Mutating a minibinder against the ATP-binding domain of XPD

A phenylalanine on a helix near the target's N-terminus lies in the middle of this binding site, with a β-strand running close by. The target is the helicase ATP-binding domain of Chinese hamster (Cricetulus griseus) XPD, a subunit of the general transcription and DNA repair factor IIH. Every structure and binding outcome described here comes from computation, with nothing measured.

Target sequence: GLLVYFPYDYIYPEQFSYMLELKRTLDAKGHGVLEMPSGTGKTVSLLALIVAYQRAFPLEVTKLIYCSRTVPEIEKVIEELRKLLSFYEQQEGEKLPFLGLALSSRKNLCIHPEVTPLRFGKDVDGKCHSLTASYVRAQYQQDASLPHCRFYEEFDAHGRQVPLPAGIYNLDDLKALGQRQGWCPYFLARYSILHANVVVYSYHYLLDPKIADLVSKELARKAVVVFDEAHNIDNVCIDSMSVNLTRRTLDRCQSNLDTLQKTVLRIKETDEQRLRD

Starting minibinder, 94 residues: SDAERDAYLARLSSRGGSGSSRIEIREFDDEEDQRAFFRLLRAGAEAEVPLGDIEDLQDYRDAIRAFVRADDGDDLSLEERRALLQDAIDRYRR

The two are predicted to dock like this:
């Protein structure tokens, strides 16, 4: 069996059963669809089991990627994670070397004074790209008076060398750290994905092909991916496709929808095989 | 129902544990033992008996069975359920 610290005084049989099914899925190194209504204790049950599993089998699971629907839900997951880790520290009497972070769009993380007044995420992304694209940076290197993002430049030059300290970071924590150090919080968070034990992310950002590619390149092979409230993914993809559709985006959304309707948890077979070798 | 769901969430999310709150997530050899333990878990949660007091009962079949025999459906008050749970805890601690 797996000993699980549960950060509440009570555990209901539905939560026990949910955690047992999740354990079965992780032991089988596969994927599953786990049913429990949103907000019925699923988040705490899932986090409690996966953190316990990672601690018991650190070579089997190194990272949890938790995908939620909205930014407020991301904040709730972060709060539950903080509660769980505080409970571990209270019970064991020492601080855990554990990194958890929220990840979101440039709109939610940018601190550049010329970018933050823009109202729409598309405009924020476009402006950020206009300041950080490789051709723009090449021009800036030759003429320092040209427009640029100093937070990105400082992060690229110096911030990538400094590990983010262990802890649990919501979006405001990342922005505050970025402001103090002069670093872009968005790129700080994105670089920190590699070192994180838990990353909490919204569906909208994983369905964007550019973001999905970035996340895939940064993920460890031994990740567990959880899609909370997967039944709502169809609506998200339809809305995105209605606004700006490409053939590639349509194919990717359709593949993701097929997988997500049947999957709450995923473990990659390649990572499992390498671990066992 | 929505009302039952909201009450369930309120009980779960409004409590923070101060004692040992751990449980072994494992398969049961016997489906009847699983059902009996789940009845004990639900009774503990509804009667507000902390998980730390009942977590060790997972392995004590006799205590769980005695609880299940005495907890005969919906007719018991919360105080009566607490008393039954305390009897199960006392059996374990002997």
């Amino acid at each position: 069996g797996l000993l699980v610290y549960f950060p509440y005084d009570y555990i209901y049989p539905e939560q026990f059963s949910y955690m047992l099914e999740l354990k079965r899925t992780l032991d089988a190194k596969g994927h599953g669809v786990l049913e429990m209504p949103s907000g019925t204790g699923k988040t705490v049950s899932l986090l409690a089991l996966i953190v316990a599993y990672q601690r018991a089998f650190p070579l089997e699971v190194t990272k949890l990627i938790y995908c939620s629907r909205t930014v407020p839900e991301i904040e709730k997951v972060i709060e539950e994670l903080r509660k769980l880790l505080s409970f571990y520290e209270q019970q064991e009497g020492e601080k855990l070397p554990f990194l958890g972070l929220a990840l979101s769009s440039r709109k939610n993380l940018c601190i550049h004074p010329e970018v933050t007044p823009l109202r729409f995420g598309k405009d924020v992304d476009g402006k950020c790209h206009s300041l950080t694209a490789s051709y723009v940076r090449a021009q800036y290197q030759q003429d320092a008076s040209l427009p640029h993002c100093r937070f990105y430049e400082e992060f690229d030059a110096h911030g990538r060398q400094v590990p983010l300290p262990a802890g649990i970071y919501n979006l405001d924590d990342l922005k505050a750290l970025g402001q103090r150090q002069g670093w872009c919080p968005y790129f700080l968070a994105r670089y920190s994905i590699l070192h994180a034990n838990v990353v909490v992310y919204s569906y909208h950002y994983l369905l964007d092909p550019k973001i999905a590619d970035l996340v895939s390149k940064e993920l460890a092979r031994k990740a567990v991916v959880v899609f909370d409230e997967a039944h709502n993914i169809d609506n998200v993809c339809i809305d995105s496709m209605s606004v700006n559709l490409t053939r590639r985006t349509l194919d990717r959304c359709q593949s993701n929808l097929d997988t997500l309707q049947k999957t709450v948890l995923r473990i990659k077979e390649t990572d499992e095989q390498r671990l066992r070798d | 129902s929505d009302a039952e769901r909201d009450a369930y969430l309120a009980r779960l999310s409004s409590r923070g544990g101060s004692g040992s709150s751990r449980i072994e997530i494992r398969e049961f050899d016997d489906e009847e033992d699983q059902r009996a333990f789940f009845r004990l878990l639900r009774a503990g949660a509804e009667a507000e008996v902390p998980l730390g007091d009942i977590e060790d009962l997972q392995d004590y079949r006799d205590a769980i069975r005695a609880f299940v025999r005495a907890d005969d459906g919906d007719d018991l008050s919360l105080e009566e359920r607490r008393a039954l749970l305390q009897d199960a805890i006392d059996r374990y601690r002997r």

In the starting model, the binder's Ser21, Ile23 and Ile25 pair through backbone hydrogen bonds with the target strand at Phe6, Val4 and Leu2. The target's central phenylalanine, Phe16, is surrounded by binder residues Ile23, Ile25, Phe28, Phe37, Phe38 and Leu41. The binder's first helix lies against target Tyr12, Gly39 and Thr40. Each variant is made from the working design, meaning the best binder so far, and is compared with it.

Gln58→Phe, in the binder's third helix, is predicted to weaken binding. The glutamine only grazes target Phe16. An aromatic ring might seem a natural partner for that residue, but the variant cannot be placed on the target with confidence. There may be little room for another ring at the edge of this cluster. The starting sequence remains the working design.

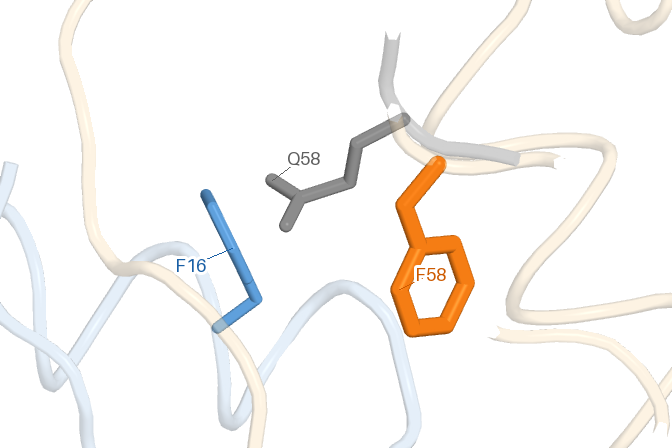
Gln58→Phe is shown with target Phe16, with the old side chain in gray, the new one in orange and the target in blue. In every panel, a dashed line is a polar contact in that particular model; a bond that most other predictions lack is treated as absent in the text.

Arg11→Leu in the first helix and Arg22→Tyr in the strand are together computed to be highly unfavorable. Binder Arg11 hydrogen-bonds to target Tyr12, while Arg22 lies across target Leu3 and Tyr5. Leucine cannot make that hydrogen bond, and tyrosine is less pliable than arginine. Either change could explain why no reliable complex emerges.

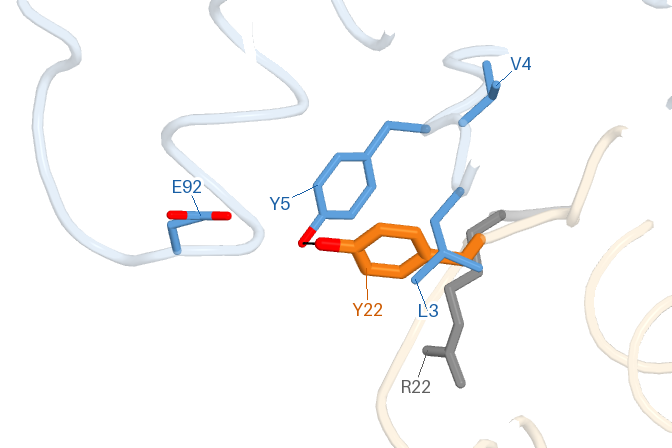
Arg22→Tyr is shown with target Leu3, Val4, Tyr5 and Glu92.

A variant with Gly17→His in a loop and Ala45→Met in the second helix is expected to be a much weaker binder. The glycine skims target Pro7, Tyr8 and Asp9, and the alanine nestles against target Tyr10 and Tyr12. With both enlarged, the binder's position becomes uncertain, which suggests that at least one site needs a small residue.

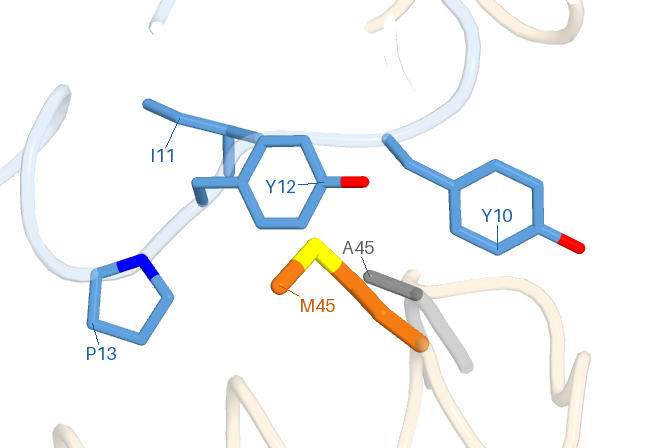
Ala45→Met is shown with target Tyr10, Ile11, Tyr12 and Pro13.

Phe38→Tyr, in the second helix, is predicted to be beneficial. The ring rests on target Pro13, Phe16 and Ser17 both before and after, so the packing survives, and the added hydroxyl may suit the polar edge near the serine. Elsewhere, binder Ser21 gains hydrogen bonds to the backbone of target Tyr8 and Asp9, and binder Phe28 reaches target Leu20. The benefit may therefore come partly from a small shift in how the binder sits. This variant becomes the working design.

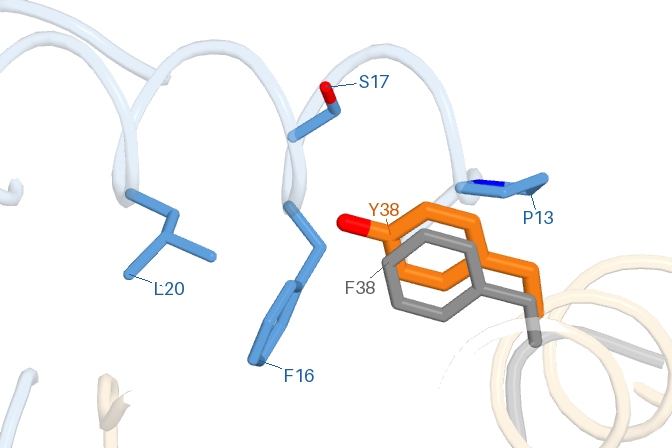
Phe38→Tyr is shown with target Pro13, Phe16, Ser17 and Leu20.

Combining Phe37→Tyr in the second helix with Leu51→Ala in the following loop is predicted to be strongly deleterious. Binder Phe37 presses on target Phe16, while Leu51 now only brushes target Asp9. The variant has no well-defined binding mode. A hydroxyl may be harder to accommodate at position 37 than at 38, or the shortened side chain may leave the loop poorly supported.

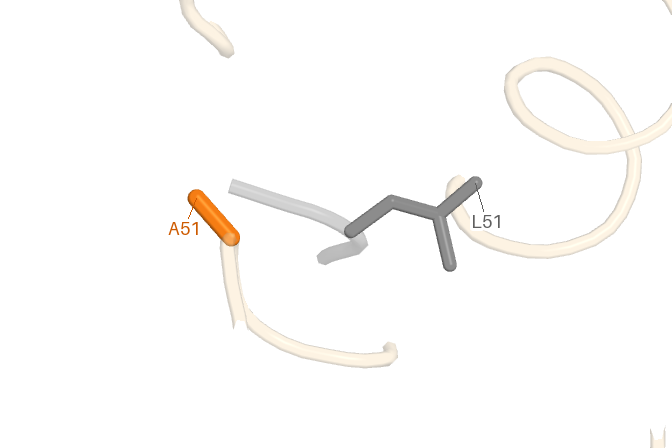
Leu51→Ala is shown, with no target residue near enough to draw.

Glu4→Ala in the first helix, together with Ala47→Leu in the second, is predicted to strengthen binding. Neither position keeps a consistent contact with the target before or after, and binder Phe28 loses its contact with target Leu20, so the interface does not explain the gain. Both mutations join the working design.

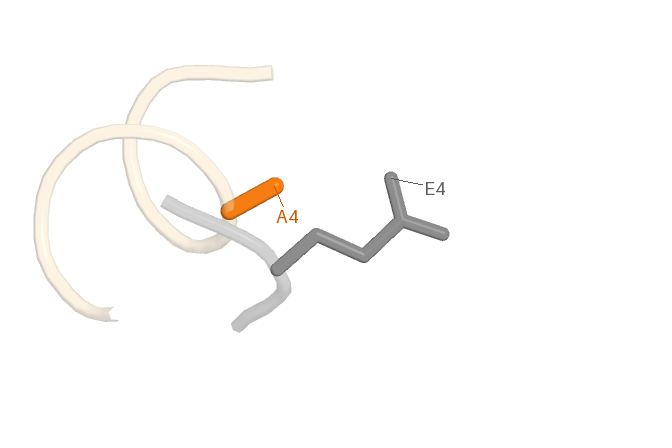
Glu4→Ala is shown, with no target residue in drawing range.

The loop mutations Arg26→Ser and Glu48→Ile are computed to be very unfavorable as a pair. The arginine makes only glancing contact with target Gly1, Phe16 and Leu20, as does the glutamate with target Tyr10, yet the variant no longer docks convincingly. Such light contacts hardly account for this, though the charged side chains might help shape the binder's loops.

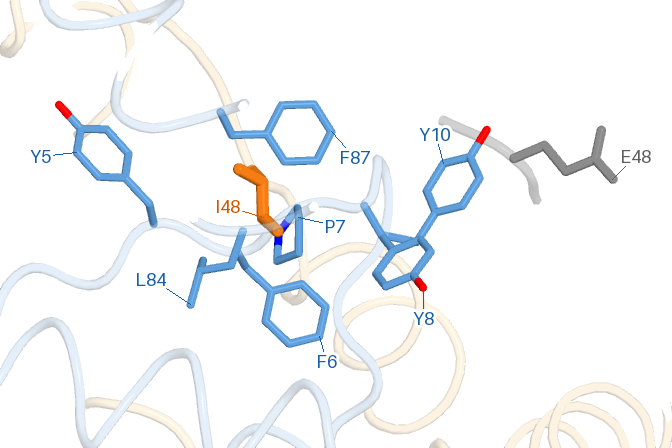
Glu48→Ile is overlaid on the earlier design's pose, with target residues including Tyr5, Phe6, Pro7, Tyr8 and Tyr10.

With Tyr60→Ala in the third helix and Leu84→Phe in the fourth, the design is expected to be a stronger binder. Neither the old nor the new residues engage the target steadily. One side chain shrinks as the other grows, so altered packing within the binder is possible, but the contacts offer no explanation. Both mutations are carried forward.

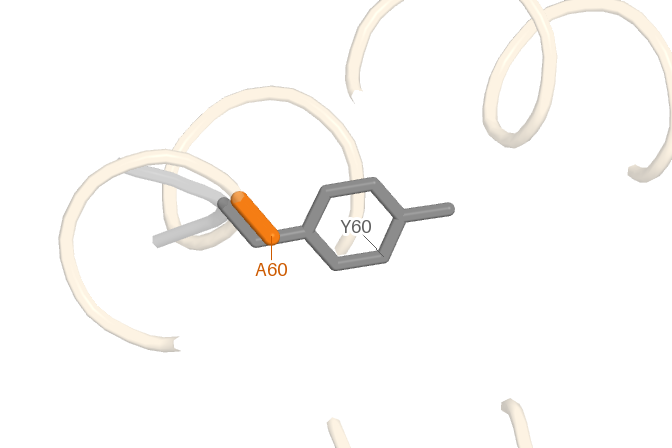
Tyr60→Ala is shown, with no target residue close enough to appear.

Tyr8→Phe, in the binder's first helix, is predicted to weaken binding greatly. In the working design this tyrosine no longer has a lasting contact with the target. The phenylalanine settles against target Tyr12, and binder Gly19 gains a backbone hydrogen bond with the target's own Tyr8. These additions leave the loss unexplained, and show that a new contact need not improve a prediction.

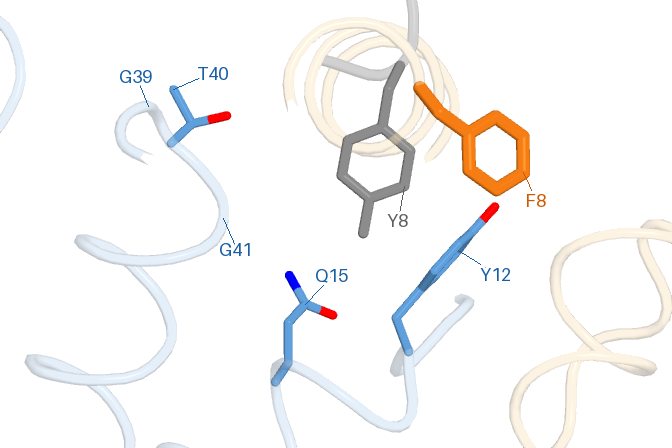
Binder Tyr8→Phe is shown with target Tyr12, Gln15, Gly39, Thr40 and Gly41.

Tyr8→Leu with Leu9→His, in the same helix, is predicted to be severely deleterious. Neither original residue holds on to the target. In the variant, Leu8 meets target Tyr12 and Thr40, while His9 touches target Gly39 and hydrogen-bonds to the backbone of target Ser38. Binder Leu12 also reaches target Thr40. Bringing this helix against the target may carry a cost that the contacts do not reveal.

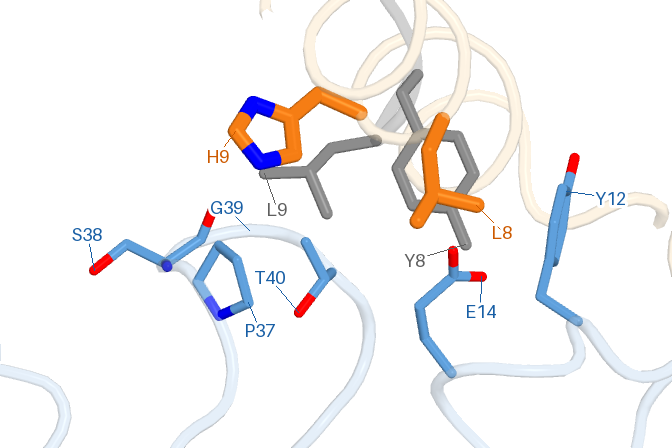
Tyr8→Leu and Leu9→His are shown with the old binder overlaid on the new pose, near target Tyr12, Glu14 and Pro37 through Thr40.

Pairing Tyr8→Phe with Gly44→Ala, in the second helix, is predicted to be neutral. Here position 8 stays without a stable target contact, and position 44 grazes target Tyr10 as either residue. Binder Leu51 gains packing against target Tyr10 and Ile11. Compared with Tyr8→Phe alone, the alanine appears to offset the penalty, perhaps by steadying its helix. With no net gain, the working design is unchanged.

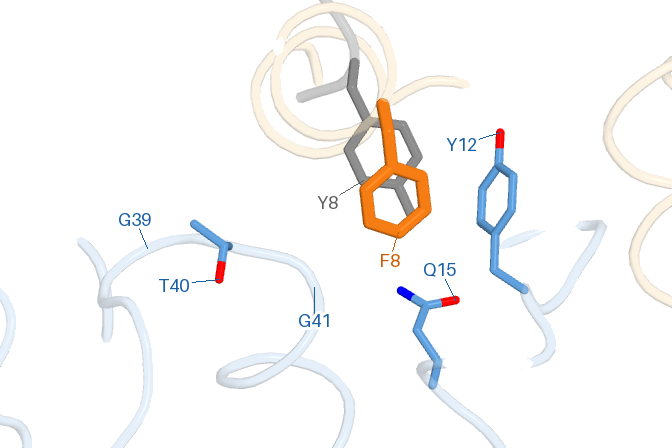
Tyr8→Phe in this double variant is shown with target Tyr12, Gln15 and Gly39 through Gly41.

Tyr8→Leu plus Arg22→Ile is expected to give a far weaker binder. Binder Tyr8 has no steady partner, whereas Arg22 leans on target Tyr5, and the variant's placement is unreliable. Isoleucine generally suits strands but lacks arginine's reach. Leu8 has also appeared in another unfavorable variant, so the blame cannot be assigned.

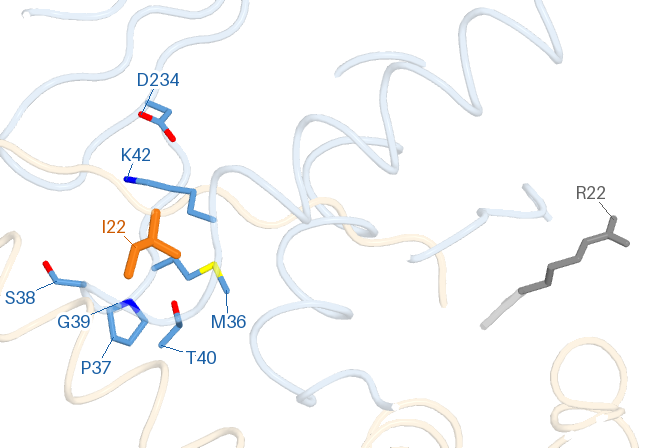
Arg22→Ile is overlaid on the earlier design's pose, with target Met36 through Thr40, Lys42 and Asp234.

Arg22→Lys in the strand and Leu41→Lys in the second helix are jointly computed to be highly unfavorable. The arginine contacts target Tyr5, and the leucine covers target Pro13 and Phe16. No trustworthy arrangement is found for the variant. The first mutation keeps a long, positive side chain, while the second puts a charge in a hydrophobic cluster, making it the likelier cause, although neither is tested alone.

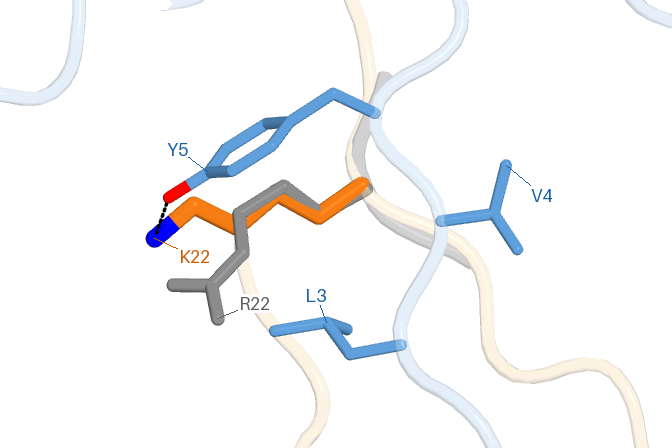
Arg22→Lys is shown with target Leu3, Val4 and Tyr5.

Ile23→Lys in the strand, with Ala45→Leu in the second helix, is predicted to weaken binding sharply. The isoleucine pairs with the backbone of target Val4 and tucks against target Ile11 and Phe16, while the alanine sits against target Tyr10 and Tyr12. The modelled variant finds no clear seat. Lysine could keep the backbone pairing but is a poor match for that nonpolar surface, and leucine may crowd the tyrosines, as methionine may at the same position.

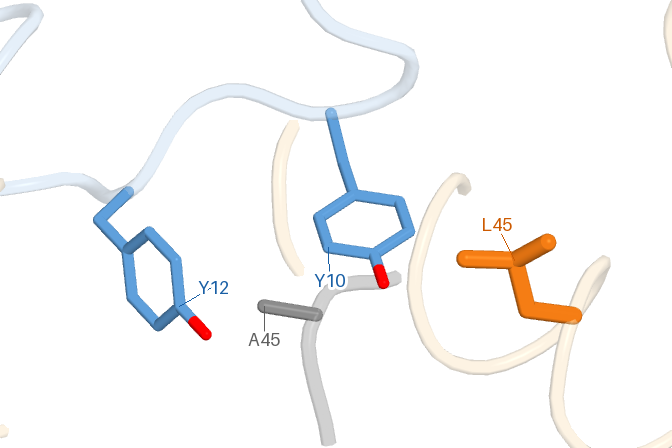
Ala45→Leu is overlaid on the earlier design's pose, with target Tyr10 and Tyr12.

The best design overall carries Glu4→Ala, Phe38→Tyr, Ala47→Leu, Tyr60→Ala and Leu84→Phe. It is expected to be a much stronger binder than the starting design, and its interface is predicted with confidence.

Final sequence: SDAARDAYLARLSSRGGSGSSRIEIREFDDEEDQRAFYRLLRAGAELEVPLGDIEDLQDARDAIRAFVRADDGDDLSLEERRAFLQDAIDRYRR

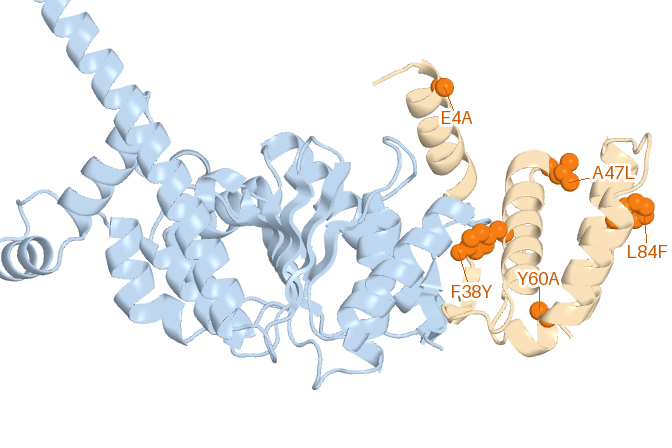
The final complex is shown with the target in pale blue, the binder in pale orange and the side chains that differ from the start as orange spheres.

Against this target, the predictions favor a binder that pairs with the N-terminal strand and encloses Phe16. Binder positions 21, 23 and 25 supply the backbone pairing, with Arg22 lying on target Tyr5. Hydrophobic side chains at Ile23, Ile25, Phe28, Phe37 and Leu41 surround target Phe16, joined by position 38, where tyrosine is preferred to phenylalanine. At the rim, binder Glu27 and Arg42 form salt bridges with target Arg24 and Glu14, respectively, though no variant tests them, and the small Ala45 fits against target Tyr10 and Tyr12.

The predictions disfavor phenylalanine at binder position 58, and on its own at position 8. They also disfavor variants with lysine at 23 or 41, tyrosine at 37, bulk at 45 or a replacement for Arg22, although that evidence comes entirely from paired mutations. Extra contacts from the first helix bring no computed benefit, whereas some changes away from the interface do, so the body of the binder deserves attention along with its binding face.